Interviewer: The target is a four-helix bundle copper-binding protein from Flavobacteriaceae, possibly one domain of it: MKRKNLIQTLYDCAAHCLNCADKCLTEENLSDMINCIRLDRICASTCIAAANALSVDCPKEDVEKLIAYCEEICSKCGEECAQHENEHCFECAKACKNCAEECSKF

The starting binder is a nanobody, numbered sequentially along its chain: QVQLVESGGGLVQAGGSLRLSCAASGSVGSIYVAGWYRQAPGKQREVVATSLSKGRTKYADSVKGRFTISRDNDKNTVDLQMNNLKPEDTADYYCRAVLWYSSEDMEPYWGQGTQVTVSS

Folding the sequences together gives this model.
């Protein structure tokens, strides 16, 4: 399948973002996690929408702007998560950086 | 073995300037996110400045307008220009960098720190 790698990367990124947002809610200093949680949730929603759209047999022009935005939000989310030392933030940062790179190749 | 090496610390009079430099040695990765942190005696470590991708930066309110973070991705260095220094800027300064080696290989590193003392 031509788009399989990107679709899988997007769903994996969404799962990491949702897990990160959930675990951030349990941190002692929650106020430091608010921006991370918000970006995680936006990034997850965007990645799921992108993966769903790519699963449809459609012309590139129908999805390319969505994939470009997905790259942008994954980059922001990855950078935000990488600023924190929490394990779940670091795992999310890895997934987001990889996802942004795969989106950029589209 | 990757190491972050800080330099540029020292003693300076209030109103003076210092430039801190952080270089990743032994590394073949690239900087993803990097920043300077400081810890004064008896206080918690705090973020001073952060360098993000695409030229984006963040600063602690206490240093805005006085400190400038910059990086050179080709040399894997992160510098902190500190101007108009005040006695309350006295601290150990630490470099932190997250290096990216591949889609699956990302590692955070801390430097050993460099002391900055600002005398009145």
């Amino acid at each position: 399948m031509k788009r399989k790698n990107l679709i899988q990367t997007l769903y994996d990124c969404a799962a990491h973002c949702l897990n990160c947002a959930d675990k951030c809610l349990t941190e002692e200093n929650l106020s430091d996690m608010i921006n991370c949680i918000r970006l995680d949730r936006i990034c997850a929603s965007t990645c799921i929408a992108a993966a769903n759209a790519l699963s449809v047999d459609c012309p590139k022009e129908d999805v390319e702007k969505l994939i470009a935005y997905c790259e942008e939000i994954c980059s922001k989310c990855g950078e935000e998560c990488a600023q924190h030392e929490n394990e779940h933030c670091f795992e999310c940062a890895k997934a987001c950086k990889n996802c942004a790179e795969e989106c950029s190749k589209f | 073995q990757v190491q972050l090496v800080e330099s540029g610390g020292g003693l300076v009079q209030a109103g003076g300037s210092l430039r801190l430099s952080c270089a990743a040695s032994g590394s073949v990765g690239s900087i993803y996110v990097a920043g300077w942190y400081r810890q004064a005696p008896g206080k918690q470590r705090e973020v001073v400045a952060t360098s993000l991708s695409k030229g984006r930066t963040k600063y602690a309110d206490s240093v805005k307008g006085r400190f400038t973070i910059s990086r050179d991705n080709d040399k894997n260095t992160v510098d902190l220009q500190m101007n108009n220094l005040k006695p309350e800027d006295t601290a150990d300064y630490y470099c932190r960098a997250v290096l990216w080696y591949s889609s699956e290989d990302m590692e955070p590193y801390w430097g050993q720190g460099t002391q900055v003392t600002v005398s009145s």

Where do they meet?

Designer: On a mostly helical face of the target, with acidic Glu79, Glu80 and Glu85 near Ala82, Gln83, Phe90 and Lys97. The binder's CDR1 and CDR2 gather around Glu79, while CDR3 reaches Phe90 and Lys97. Every structure and outcome here is a model's prediction, not a laboratory measurement. Each variant is compared with the template, the best design so far.

Interviewer: Take glycine in place of Ser53 and leucine in place of Arg96. Ser53 hydrogen-bonds to the target's Glu79, and Arg96 to its Ala82 backbone.

Designer: Predicted binding is much weaker, with no reliable pose. Neither new side chain can hydrogen-bond, which may be the cause, but their effects can't be separated.

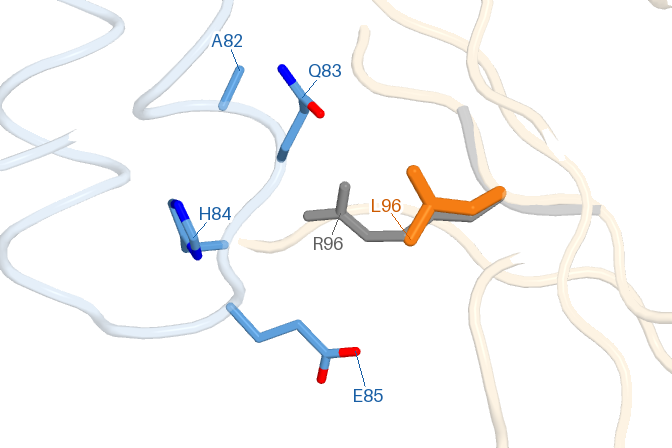
Leucine in place of Arg96, overlaid on the template near Ala82 and Glu85, with the old side chain gray, the new one orange and target residues blue. In every panel, a dashed line is a polar contact in that particular model; some don't hold up in repeat predictions, and the text doesn't count them.

Interviewer: What about lysine in place of Arg56, which forms a salt bridge with the target's Glu79, and tyrosine in place of Arg96, the partner of its Ala82 backbone?

Designer: The modelled interaction is about the same, so the template stays. Lysine keeps the salt bridge and tyrosine the hydrogen bond, so each apparently does its predecessor's job.

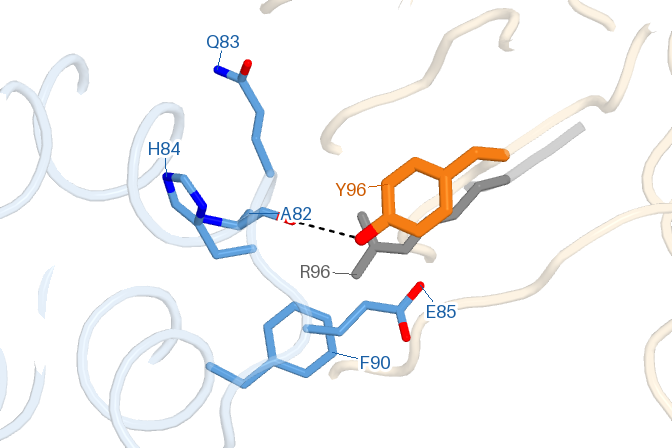
Tyrosine in place of Arg96, near the target's Ala82, Glu85 and Phe90.

Interviewer: Now histidine in place of Lys58 and tyrosine in place of Val98. The lysine pairs with the target's Glu80, and the valine grazes its Ala82 and Phe90.

Designer: This variant is far less likely to bind, by the model, and has no dependable placement. Mostly uncharged histidine may forfeit the salt bridge, tyrosine may crowd the interface, or both.

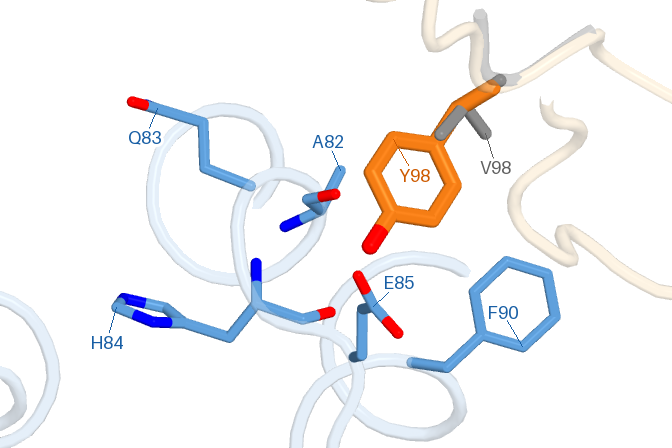
Tyrosine in place of Val98, overlaid on the template near the target's Ala82 and Phe90.

Interviewer: And lysine in place of Ser30, a CDR1 residue without a steady contact?

Designer: Predicted binding hardly changes, and serine stays. The lysine finds no lasting partner either, so its charge seems to go unused.

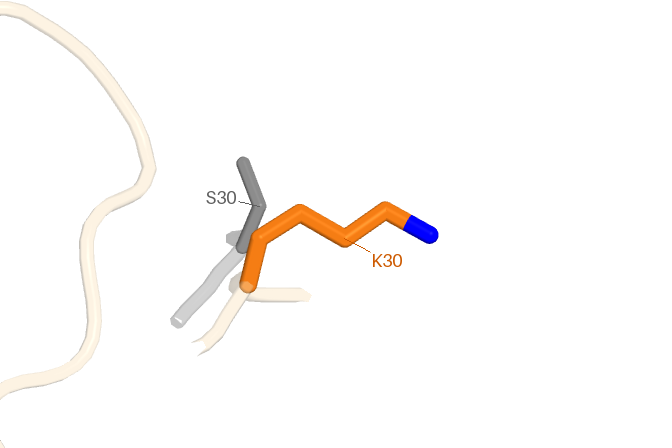
Lysine in place of Ser30, with no target residue close enough to draw.

Interviewer: Consider valine in place of Tyr32. That tyrosine lies against the target's Gly78, Glu79, Ala82 and Lys97, and hydrogen-bonds to the backbone at Gly78 and Glu79.

Designer: The modelled interaction holds about level, so tyrosine remains. Valine touches only Glu79, but the binder's Arg45 gains a salt bridge with the target's Glu85, and Trp100 reaches its Asn98. Gains and losses may cancel.

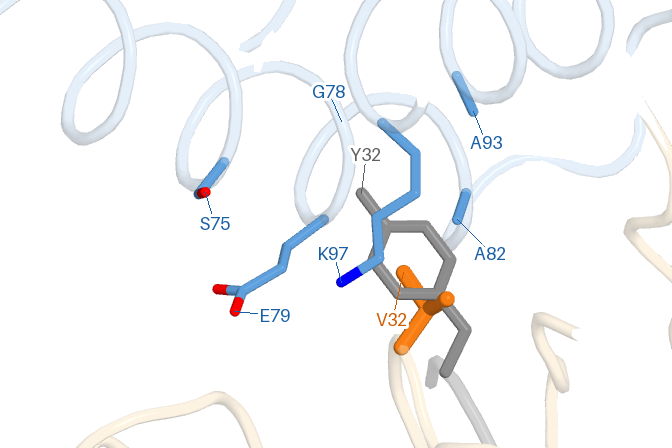
Valine in place of Tyr32, near the target's Gly78, Glu79 and Lys97.

Interviewer: What does glycine in place of Leu52 do? This CDR2 leucine rests on the target's Glu79 and Gln83.

Designer: It is predicted to boost binding, and the variant becomes the template. Glycine only brushes Glu79, while the binder's Arg56 now leans on the target's Lys76 and Arg45 pairs with its Glu85. Removing a greasy side chain from this polar patch probably lets the loop settle better.

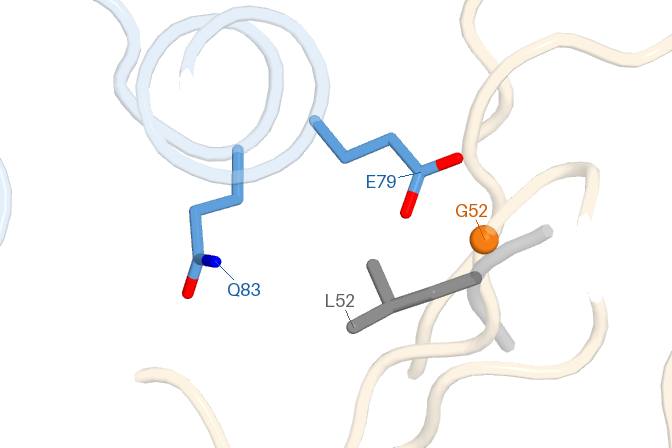
Glycine in place of Leu52, beside the target's Glu79 and Gln83.

Interviewer: In CDR3, take proline in place of Ser103 and arginine in place of Pro108. The serine skims the target's Asn98, and the original proline sits on its Phe90.

Designer: Predicted binding is stronger, and both are carried forward. Pro103 nestles against Asn98. Arg108 keeps the Phe90 contact, forms salt bridges with the target's Glu85 and Glu87, and hydrogen-bonds to the Glu85 backbone. The binder's Arg96 and Trp110 also bond to Glu85, while Arg45 lets go. Positive charge plausibly suits this acidic patch, though proline may contribute too.

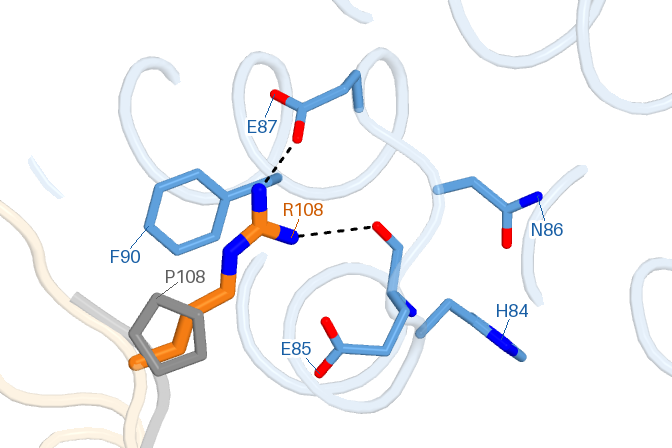
Arginine in place of Pro108, near the target's Glu85, Glu87 and Phe90.

Interviewer: How does valine in place of Tyr32 fare on this template? The ring still covers the target's Gly78, Glu79, Ala82 and Lys97, and bonds to the Glu79 backbone.

Designer: Here the modelled interaction gets stronger, and valine joins the template. It contacts only Lys97, but the binder's Ser30 now hydrogen-bonds to that lysine, and Ser53 and Arg56 to the target's Ser75. The smaller residue may allow a fit that the intervening substitutions made possible. A substitution's worth depends on its surroundings.

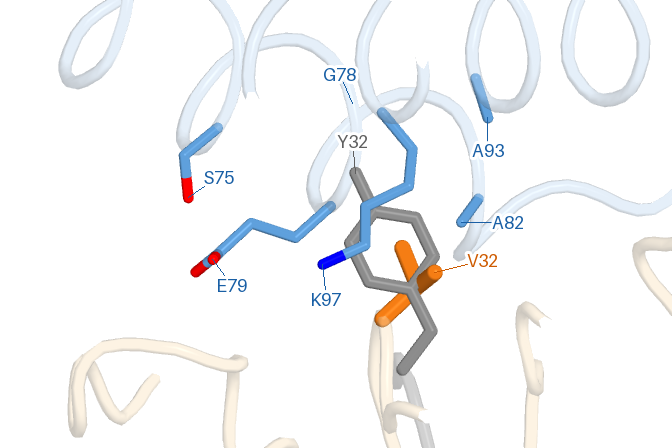
Valine in place of Tyr32, near the target's Ser75, Glu79 and Lys97.

Interviewer: Suppose we put glycine in place of Arg108, which engages the target's Glu85, Glu87 and Phe90.

Designer: That is predicted to diminish binding sharply, and no convincing pose emerges. Glycine offers neither charge nor packing, and may loosen the loop. As the only change, it shows how much the modelled interface relies on this position.

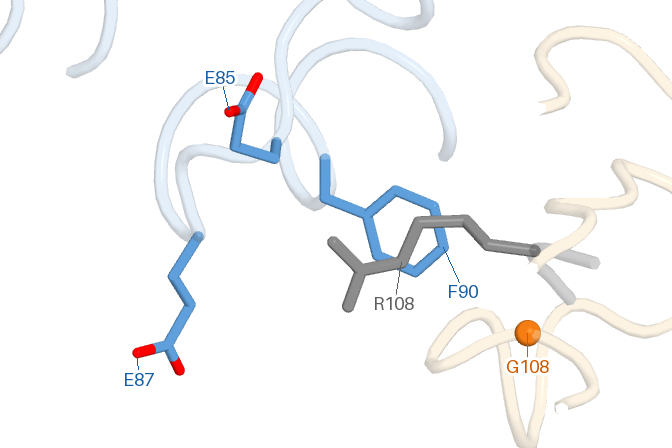
Glycine in place of Arg108, near the target's Glu85, Glu87 and Phe90.

Interviewer: And arginine in place of Trp100? The tryptophan lies along the target's Lys97 and Glu101 and hydrogen-bonds to its Asn98.

Designer: By the model, the variant is much less likely to bind, and its position is uncertain. Arginine could in principle pair with Glu101, but it probably misses the broad ring's packing and brings positive charge beside Lys97.

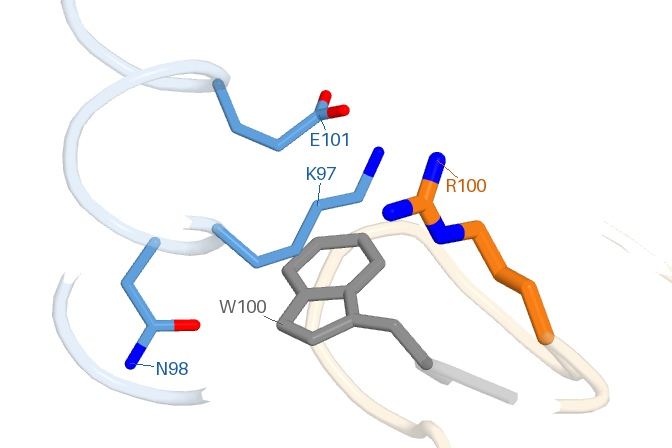
Arginine in place of Trp100, overlaid on the template near the target's Lys97, Asn98 and Glu101.

Interviewer: What about tyrosine in place of Gly52, which just grazes the target's Glu79, with serine in place of Lys58, the partner of its Glu80?

Designer: The modelled interaction gets far weaker. Tyrosine contacts Glu79 and hydrogen-bonds to the target's Gln83, but serine has no steady partner, and the binder's Ser53 and Arg56 lose their bonds to the target's Ser75. Both added bulk and the missing salt bridge are plausible causes.

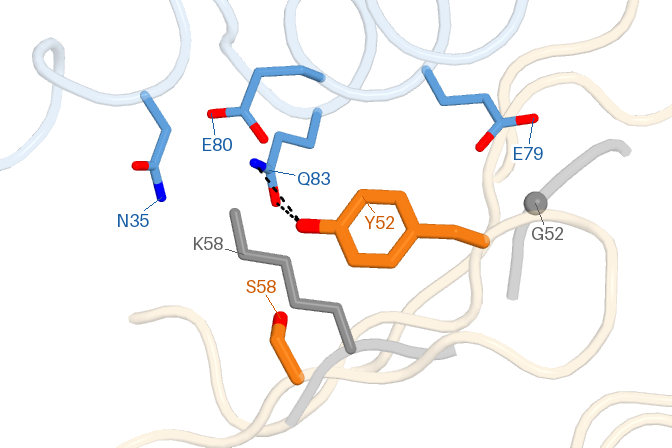
Tyrosine in place of Gly52 and serine in place of Lys58, near the target's Glu79, Glu80 and Gln83.

Interviewer: Now tyrosine in place of Val32 and lysine in place of Val33. These valines touch the target's Lys97 and Ala82, respectively.

Designer: Predicted binding is much weaker. Tyrosine regains its broad contacts, and lysine lies against the target's Glu79 and Gln83 without forming a salt bridge. The binder's Ser30, Tyr37 and Ser53 lose hydrogen bonds, suggesting that the larger pair displaces its neighbors.

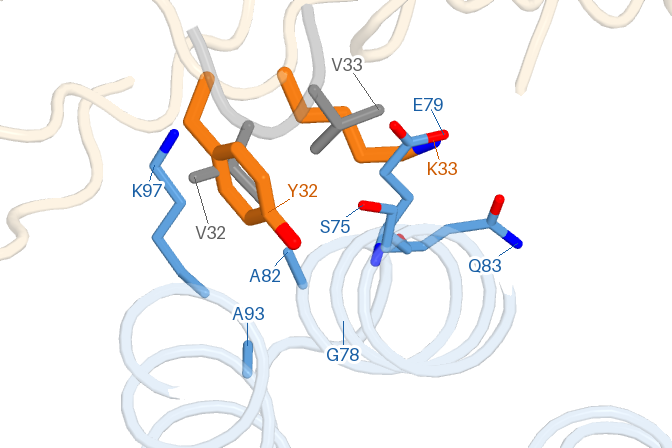
Tyrosine in place of Val32 and lysine in place of Val33, near the target's Glu79, Ala82, Gln83 and Lys97.

Interviewer: Take tyrosine in place of Lys54 and glutamate in place of Arg96. Lys54 pairs with the target's Glu71, while Arg96 holds its Glu85 and Ala82 backbone.

Designer: Together they are predicted to diminish binding. Tyrosine only skims the target's Glu72, and glutamate its Ala82. The binder's Arg45 picks up Glu85, but giving up positive charges on this acidic face probably costs more. Neither substitution can be singled out.

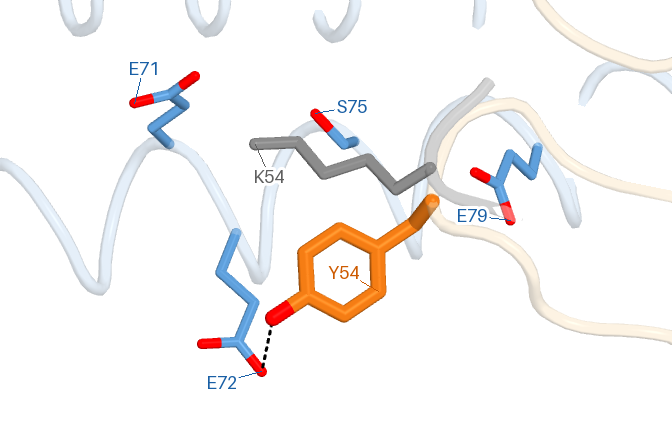
Tyrosine in place of Lys54, near the target's Glu71 and Glu72.

Interviewer: How about aspartate in place of Glu104, a CDR3 residue with no regular partner?

Designer: Predicted binding is essentially unchanged, and glutamate stays. Aspartate keeps the charge and likewise makes no steady contact, so shortening the side chain seems immaterial.

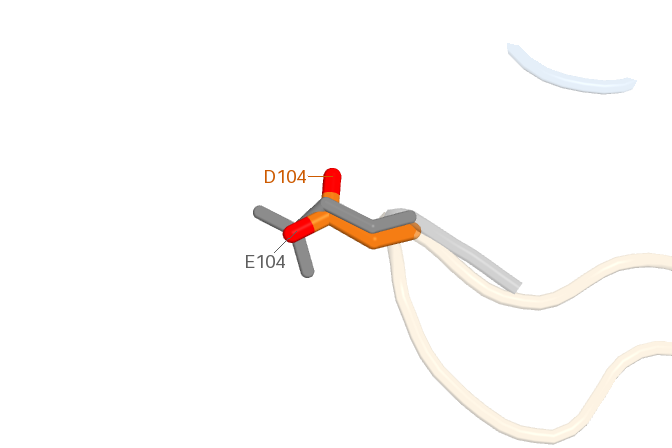
Aspartate in place of Glu104, with no target residue within drawing range.

Interviewer: And glutamate in place of Gly52, at the edge of the target's Glu79?

Designer: The variant is less likely to bind, by the model. Glutamate hydrogen-bonds to the target's Gln83 but sits close to the like-charged Glu79, and the binder's bonds to the target's Ser75 disappear. Repulsion may contribute, though the leucine and tyrosine results suggest that size matters here too.

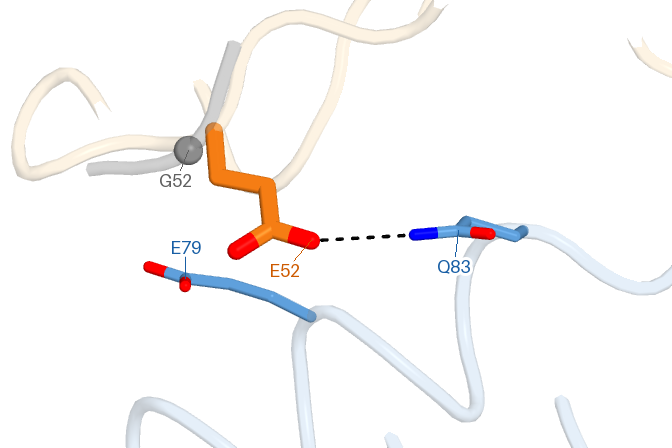
Glutamate in place of Gly52, beside the target's Glu79 and Gln83.

Interviewer: Consider tyrosine in place of Val32 with isoleucine in place of Val98. The first valine meets the target's Lys97, the second its Ala82.

Designer: The modelled interaction gets weaker. Isoleucine keeps the Ala82 contact and tyrosine bonds to the target's backbone at Gly78 and Glu79, but the binder's Ser30, Ser53 and Arg56 lose the hydrogen bonds that arrived with Val32. That points toward tyrosine, without clearing isoleucine.

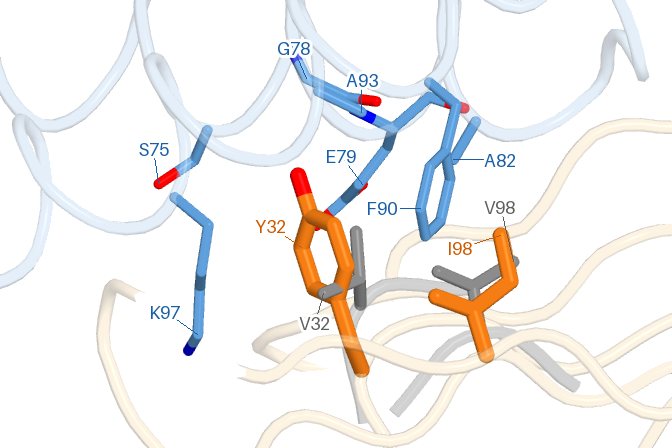
Tyrosine in place of Val32 and isoleucine in place of Val98, near the target's Glu79, Ala82 and Lys97.

Interviewer: What happens with glutamate in place of Thr50, which touches and hydrogen-bonds to the target's Gln83?

Designer: Predicted binding is weaker. Glutamate still touches Gln83 but loses that bond, and the binder's hydrogen bonds to the target's Ser75 and from Trp110 to its Glu85 go too. A longer, negative side chain probably fits poorly on this acidic surface.

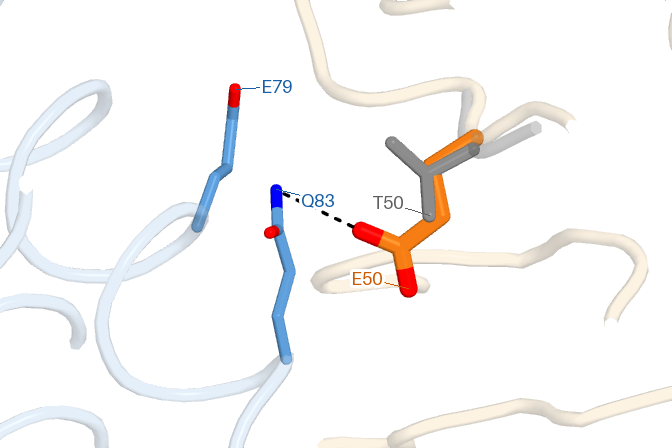
Glutamate in place of Thr50, near the target's Glu79 and Gln83.

Interviewer: And isoleucine in place of Asp105, which has no consistent contact?

Designer: The modelled interaction stays much as it is, and aspartate is retained. Isoleucine doesn't engage the target either, which probably explains why so different a residue is tolerated.

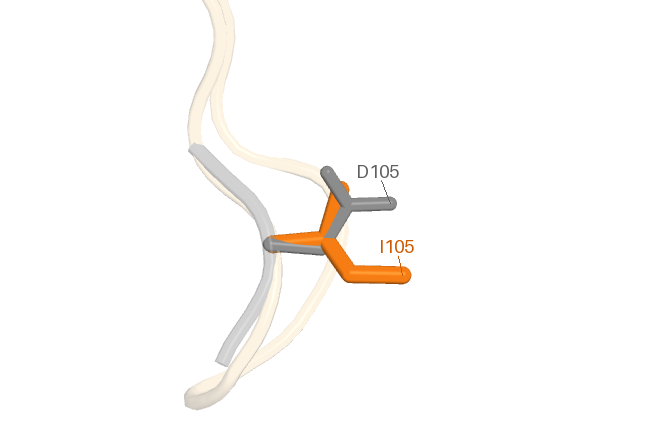
Isoleucine in place of Asp105, with no target residue near enough to show.

Interviewer: Which design comes out best overall?

Designer: The one with valine in place of Tyr32, glycine in place of Leu52, proline in place of Ser103 and arginine in place of Pro108. Its predicted binding is far stronger than the starting nanobody's, and the model is confident of its interface.

Its sequence is: QVQLVESGGGLVQAGGSLRLSCAASGSVGSIVVAGWYRQAPGKQREVVATSGSKGRTKYADSVKGRFTISRDNDKNTVDLQMNNLKPEDTADYYCRAVLWYSPEDMERYWGQGTQVTVSS

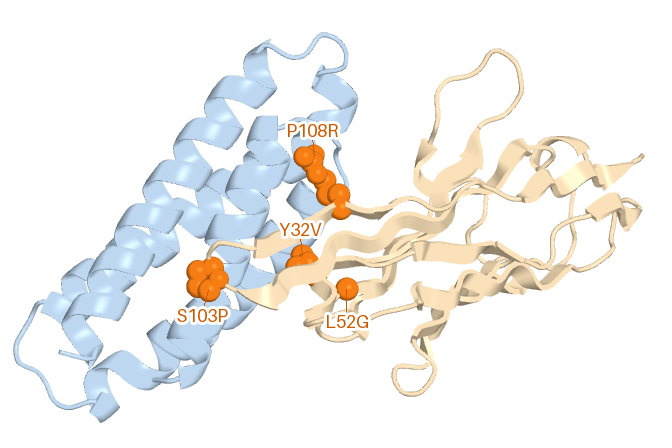
The whole final complex, with the target pale blue, the binder pale orange and side chains that differ from the start as orange spheres.

Interviewer: So what does this target want from a binder?

Designer: The predictions favor positive side chains facing its glutamates: the binder's Arg108 at Glu85 and Glu87, Arg96 at Glu85, and Lys54, Arg56 and Lys58 at Glu71, Glu79 and Glu80, respectively. The evidence is clearest for Arg108, since the others change only in pairs.

They also favor the binder's broad Trp100 ring along the target's Lys97 and Glu101, with Met106 covering its Phe90, Ala93 and Lys94. Small residues suit the center: the binder's Gly52, Val32, Val33 and Val98, with Thr50 bonding to the target's Gln83 and Ser53 to its Ser75. Binder positions 104 and 105 appear tolerant.

By these predictions, avoid acidic residues at binder positions 50 and 52, stripping the side chain from 108, trading the ring at 100 for a positive charge, and bulk at 32 or 52 that gains local contacts at its neighbors' expense.